Nanobody mutations against a bacterial TfoX N-terminal domain

The target is a bacterial TfoX N-terminal domain-containing protein.

Target sequence: MTYSKEVETSIDGLIQSWPDIEKKEMFGALCYLTRGNMCFGIWQEYLIVRTGPELADRRLGEENVRPFEVTGRQMKGWVMVGREALEAETNLGEWLEIGKSFAQSLPEKG

Starting nanobody, numbered sequentially along the chain: QVQLQESGGGLVQAGGSLRLSCAASGSIRSIYIVGWYRQAPGKQRELVAHSLGEGFAEYADSVKGRFTISRDNAKNTVYLQMNSLKPEDTAVYYCNADNSWFIDTDENYWGQGTQVTVSS

All structures and outcomes here are computed predictions, assessed at the binding interface rather than measured.

Step 1. Y32F+L52I is predicted to be damaging relative to the starting design. In CDR1, Phe32 keeps the contacts that Tyr32 makes with target Arg73 and Met75 and adds target Val70. In CDR2, Ile52 still meets target Phe27 but lacks the Val70 contact of Leu52. Binder Trp101 and Phe102 gain some packing, while binder Phe56 leaves target Thr71 and binder Ser100 loses its backbone hydrogen bond to target Lys109. Isoleucine's branch near the backbone may limit its reach, but either mutation could be responsible. The starting design remains the running best.

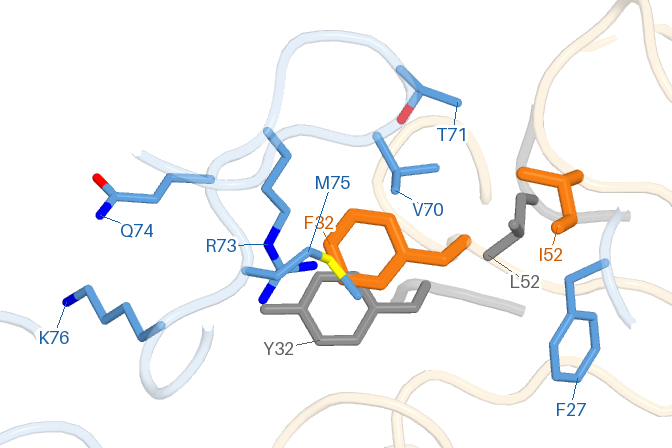
Y32F+L52I near target Phe27, Val70, Arg73 and Met75, with old side chains in gray, new ones in orange and target residues in blue. In every panel, a dashed line is a polar contact in that particular model; a bond that most other predictions lack is treated as absent in the text.

Step 2. Predicted binding is weaker with S100W+I103Y, both in CDR3. Trp100 trades the serine's backbone hydrogen bond to target Lys109 for packing against target Met26, Cys31 and Met38. Where Ile103 only grazes the target, Tyr103 forms a backbone hydrogen bond to its Arg50 and meets its Pro53, Lys76, Gly77 and Phe102. The nanobody shifts, however, and its own Phe102 loses both target Met75 and a backbone hydrogen bond to target Trp78. The added bulk seems to displace more useful contacts than it creates. Neither mutation is kept.

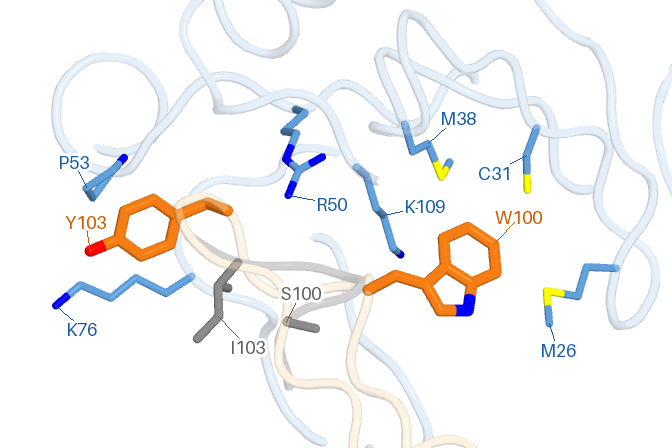
S100W+I103Y with target Met26, Cys31, Met38, Arg50, Pro53, Lys76 and Lys109.

Step 3. Y32L is predicted to stabilize the complex. Tyr32 lies against target Arg73 and Met75, whereas Leu32 retains only Met75. Binder Phe102 gains target Phe68, but binder Phe56, Glu58 and Asp104 lose their packing with target Thr71, Met26 and Leu106, respectively. These contacts do not readily explain the gain, although a compact aliphatic side chain may fit beside the methionine more easily than a ring. The Y32L design becomes the running best.

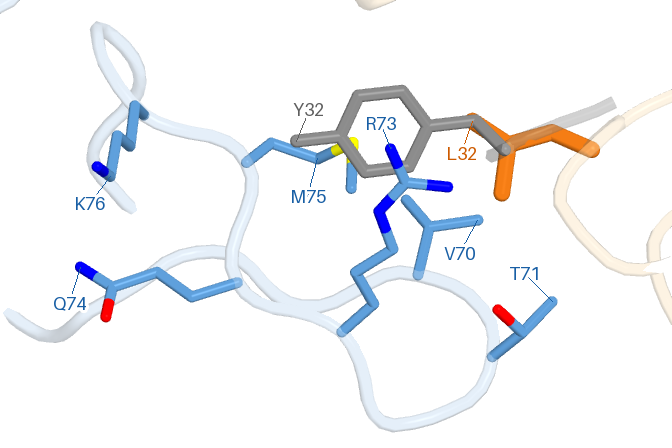
Y32L beside target Val70, Arg73 and Met75.

Step 4. S30Y+S100V is predicted to be severely damaging. In the running best, Ser30 in CDR1 and Ser100 in CDR3 make backbone hydrogen bonds to target Arg73 and Lys109, respectively. The variant cannot be placed reliably on the target, so its contacts are unknown. Larger side chains could disturb the loop shapes that support these bonds, though the effects of the two mutations cannot be separated. Both serines stay.

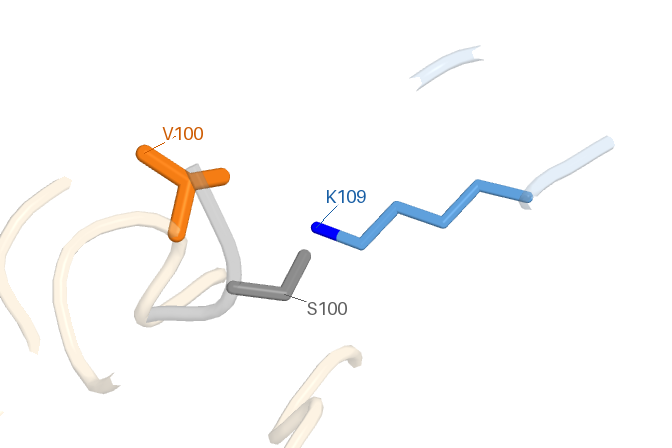
S100V near target Lys109, with the variant overlaid on the earlier design's pose.

Step 5. With I33L+F102P, predicted binding is far weaker. Ile33 in CDR1 rests against target Phe27, while Phe102 in CDR3 contacts target Met38, Phe68 and Met75 and hydrogen-bonds through its backbone to target Trp78. No dependable binding geometry emerges for the variant. Proline removes the aromatic ring and constrains the backbone, making it a plausible cause, but Leu33 may also contribute. The running best is unchanged.

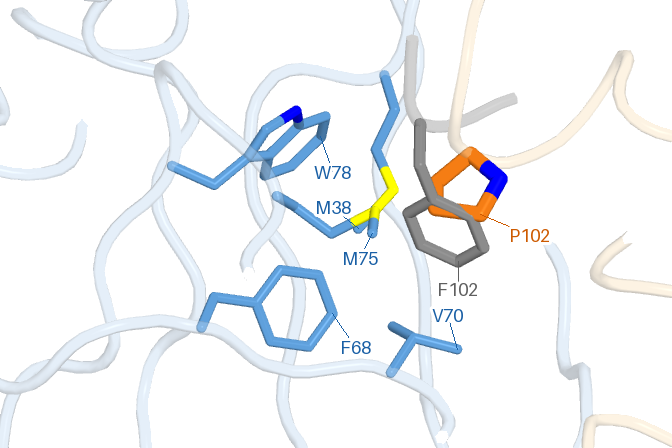
F102P among target Met38, Phe68, Val70, Met75 and Trp78.

Step 6. F102I is predicted to destabilize the complex. Ile102 preserves the backbone hydrogen bond to target Trp78, packs against that residue and adds a backbone bond to target Arg50. It gives up the phenylalanine's contacts with target Met38, Phe68 and Met75. Gains elsewhere, including a backbone bond from binder Trp101 to target Arg50, do not compensate. This single mutation suggests that filling the hydrophobic patch with a broad ring matters more than extra hydrogen bonds. Phe102 is retained.

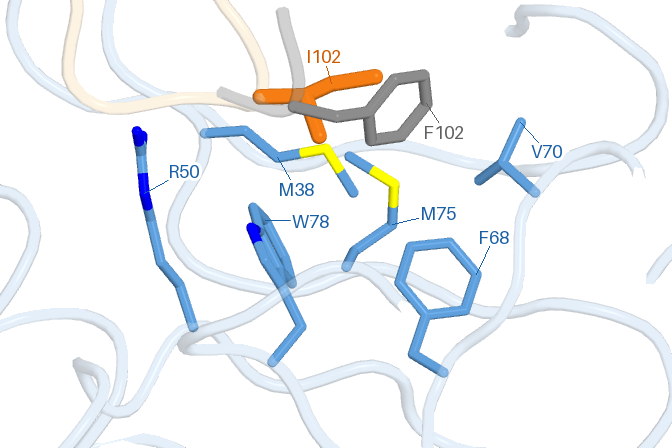
F102I with target Met38, Arg50, Phe68, Met75 and Trp78.

Step 7. S51Y+I103F is predicted to destabilize the complex greatly. Tyr51 in CDR2, like the serine it replaces, makes only glancing contact with target Phe27. Phe103 turns the isoleucine's marginal contacts with target Arg73 and Met75 into real packing, and binder Leu32 and Phe102 gain target Val70 and Trp78, respectively. The contacts do not account for the loss. One possibility is that a large residue at 51 strains the nanobody without adding to the interface. The pair is discarded.

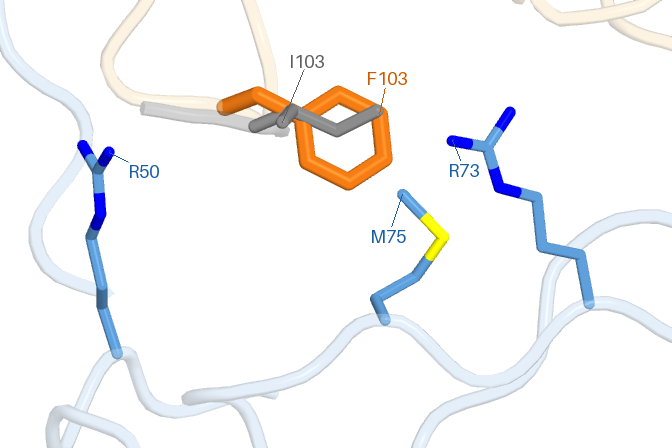
I103F beside target Arg50, Arg73 and Met75.

Step 8. L32V+L52E makes predicted binding much weaker. In the running best, Leu32 meets target Met75, and Leu52 lies against target Phe27, Val70 and Thr71. The prediction finds no trustworthy placement for the variant. Glutamate would bring a charge onto a largely nonpolar surface, and the shorter valine might fall short of Met75, so either could be at fault. Both leucines remain.

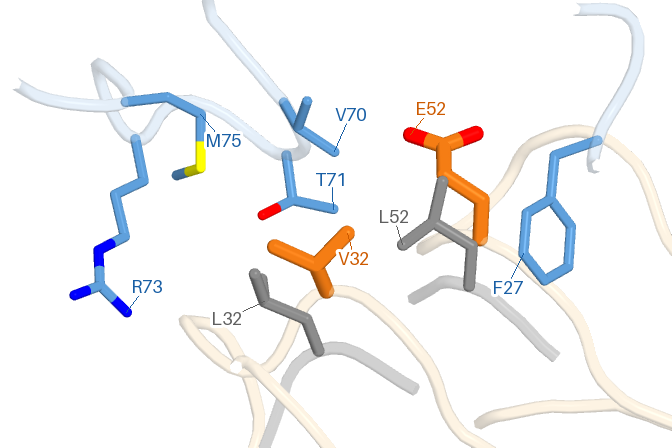
L32V+L52E near target Phe27, Val70, Thr71, Arg73 and Met75.

Step 9. S30P is predicted to be damaging. The backbone hydrogen bond between Ser30 and target Arg73 disappears, leaving Pro30 only brushing the arginine. Binder Trp101 also loses target Met38. Proline's ring probably restricts CDR1 enough to spoil the geometry of the bond, showing how a side chain can matter even when the contact runs through the backbone. Ser30 is kept.

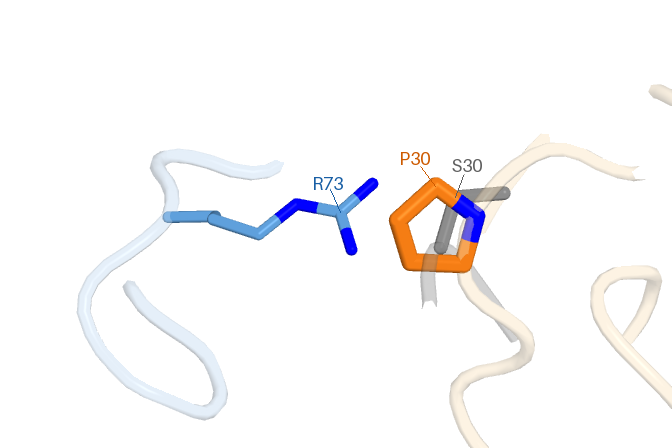
S30P next to target Arg73.

Step 10. For L52F+S100T, the prediction is a large destabilization of the complex. Phe52 keeps the leucine's contacts with target Phe27 and Val70 but loses Thr71, and Thr100 preserves the backbone hydrogen bond to target Lys109. Binder Leu32 gains target Val70. In CDR3, Trp101 exchanges target Leu33 for Phe27, and Phe102 exchanges target Met75 for Trp78. Added bulk at either mutated site may unsettle the packing, but these modest changes do not explain so large a loss. Neither mutation is carried forward.

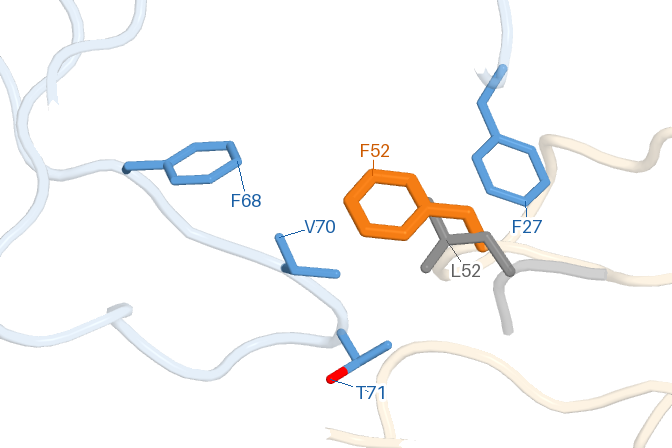
L52F with target Phe27, Phe68, Val70 and Thr71.

Step 11. I33T+S51G is predicted to be advantageous. Thr33 maintains the isoleucine's contact with target Phe27, while Gly51 makes no consistent target contact where the serine grazes Phe27. Most of the change lies elsewhere: binder Asp98 forms a salt bridge with target Lys109, binder Leu32 reaches target Arg73, and binder Glu58 moves its packing from target Phe27 to Met26. Binder Trp101 loses target Leu33. The smaller residues may let the loops settle into a better fit, though neither can take the credit alone. Both join Y32L in the new running best.

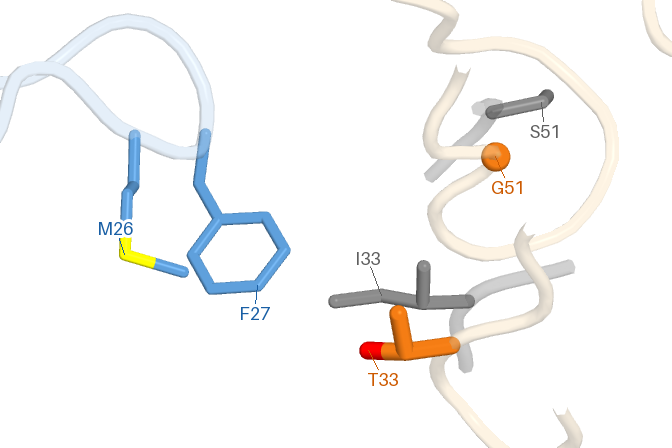
I33T+S51G near target Met26 and Phe27.

Step 12. L32Y+T33I is predicted to weaken binding sharply. In the running best, Leu32 contacts target Val70, Arg73 and Met75, and Thr33 contacts target Phe27. Restoring the original residues leaves Gly51 as the only difference from the start, and this variant has no reliable pose. Gly51 therefore appears not to help on its own, and its value may depend on the residues in CDR1. Leu32 and Thr33 stay.

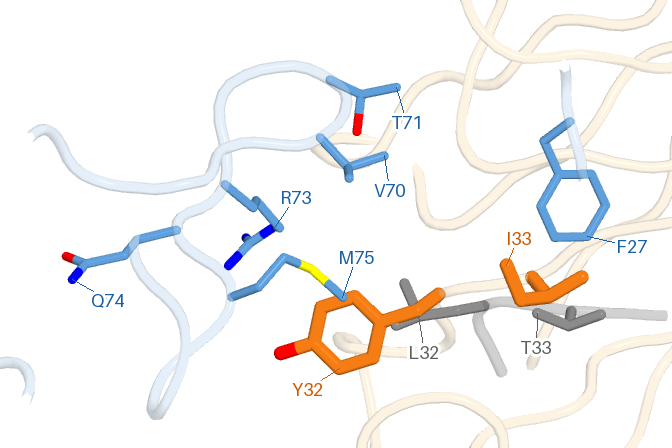
L32Y+T33I beside target Phe27, Val70, Arg73 and Met75.

Step 13. F56L+F102M is predicted to be highly damaging. Leu56 in CDR2 keeps target Phe27 but lacks the ring's contact with target Gly28. Met102 holds target Met38, Phe68 and Trp78 but loses the phenylalanine's reach to Phe27, Val70 and Met75. New backbone hydrogen bonds link binder Met102 to target Arg50 and binder Trp101 to target Met38. Meanwhile, binder Leu32 loses target Arg73, binder Thr33 loses target Phe27, and binder Glu58 loses its bond to the backbone of target Gly28. As in step 6, extra backbone bonds seem a poor substitute for aromatic packing, although Leu56 may share the blame. Both phenylalanines are retained.

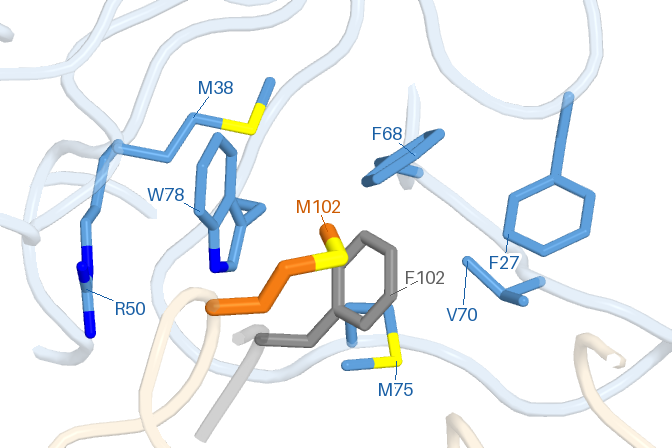
F102M among target Phe27, Met38, Arg50, Phe68, Val70, Met75 and Trp78.

Step 14. Predicted binding is much weaker with L52V+S100G. Leu52 spans target Phe27 and Val70 in the running best, where Ser100 now only skims target Arg50 and Lys109. The variant's position on the target is too uncertain to assign contacts. Valine may be too short to bridge the nonpolar residues, and glycine may loosen CDR3 just ahead of Trp101 and Phe102. Their separate effects are unknown, and the running best stands.

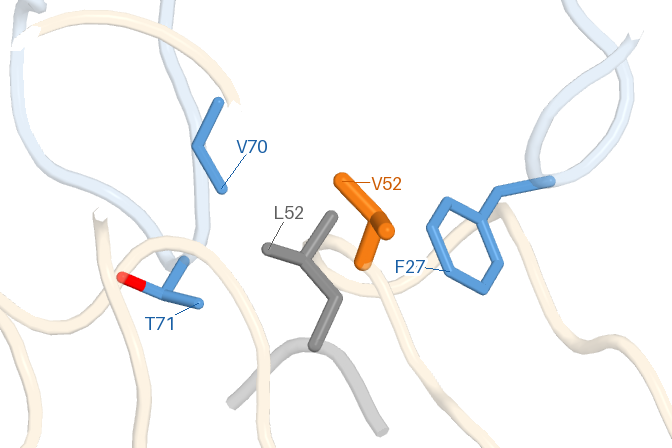
L52V near target Phe27, Val70 and Thr71.

Step 15. T33K is predicted to destabilize the complex markedly. Lys33 still contacts target Phe27, as the threonine does, but the salt bridge between binder Asp98 and target Lys109 is gone. Binder Trp101 also loses target Phe27 and Lys109. Renewed packing of binder Glu58 on target Phe27 and a backbone bond from binder Ser100 to target Lys109 do not make up for this. A long, positively charged side chain here may crowd Trp101 or compete for Asp98. Thr33 remains.

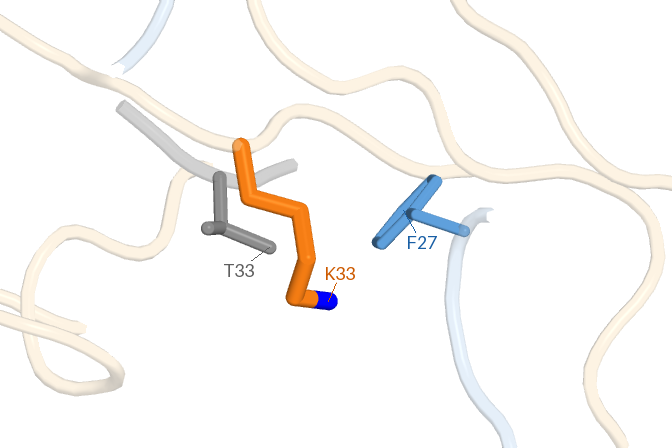
T33K against target Phe27.

Step 16. L32Y is predicted to be severely damaging. Leu32 fits against target Val70, Arg73 and Met75, while the tyrosine variant yields no credible pose. This single reversal agrees with step 3 in favoring leucine, and it is enough to reproduce the loss in step 12 without Ile33. Because the starting design accommodates Tyr32, the ring is probably harder to fit once the neighboring residues have changed. Leu32 is kept.

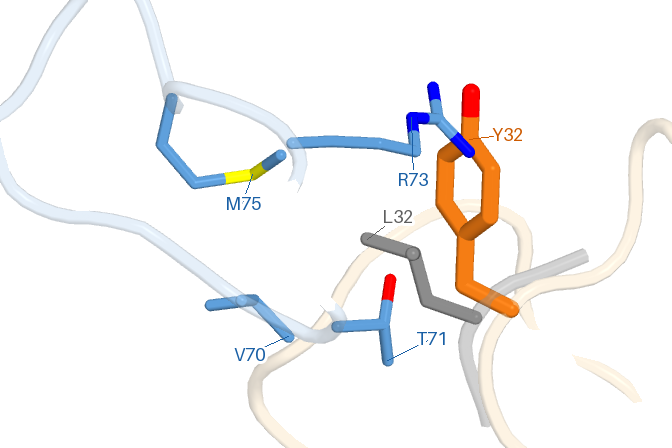
L32Y near target Val70, Thr71, Arg73 and Met75, with the variant overlaid on the earlier design's pose.

The best design overall comes from step 11 and carries Y32L+I33T+S51G. Its predicted binding is much stronger than that of the start, with moderate confidence in the modelled interface.

Final sequence: QVQLQESGGGLVQAGGSLRLSCAASGSIRSILTVGWYRQAPGKQRELVAHGLGEGFAEYADSVKGRFTISRDNAKNTVYLQMNSLKPEDTAVYYCNADNSWFIDTDENYWGQGTQVTVSS

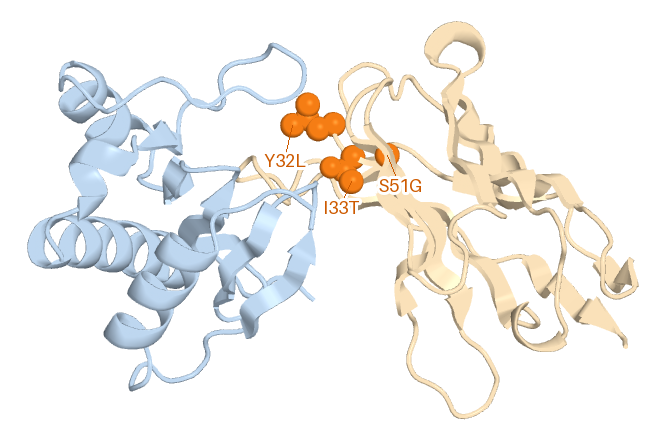
The whole final complex, with the target in pale blue, the binder in pale orange and the side chains that differ from the start as orange spheres.

Against this target, the predictions favor close coverage of a mostly hydrophobic surface. Binder Phe102 is central: its ring meets target Phe27, Met38, Phe68, Val70, Met75 and Trp78, and its backbone hydrogen-bonds to Trp78. Beside it, binder Trp101 covers target Met26, Phe27, Met38 and Lys109. Binder position 32 favors leucine over tyrosine against target Val70, Arg73 and Met75. Target Phe27 is also surrounded by binder Thr33, His50, Leu52 and Phe56, with the small, uncharged Thr33 favored together with Gly51.

The favored design supplements this packing with polar contacts: the backbone of binder Ser30 with target Arg73, binder Glu58 with the backbone of target Phe27 and Gly28, and binder Asp98 with target Lys109. Binder Asp104 also rests against target Leu106. His50, Glu58, Asp98, Trp101 and Asp104 are never mutated, so their roles are inferred from contacts alone.

Single mutations argue against proline at binder position 30, tyrosine at 32, lysine at 33 and isoleucine at 102. The predictions also favor keeping binder Leu52, Phe56 and Ser100 and avoiding aromatic residues at 51 and 103, though that evidence comes only from paired mutations. Throughout, they favor preserving the fit of the hydrophobic center over adding bulk or hydrogen bonds at its expense.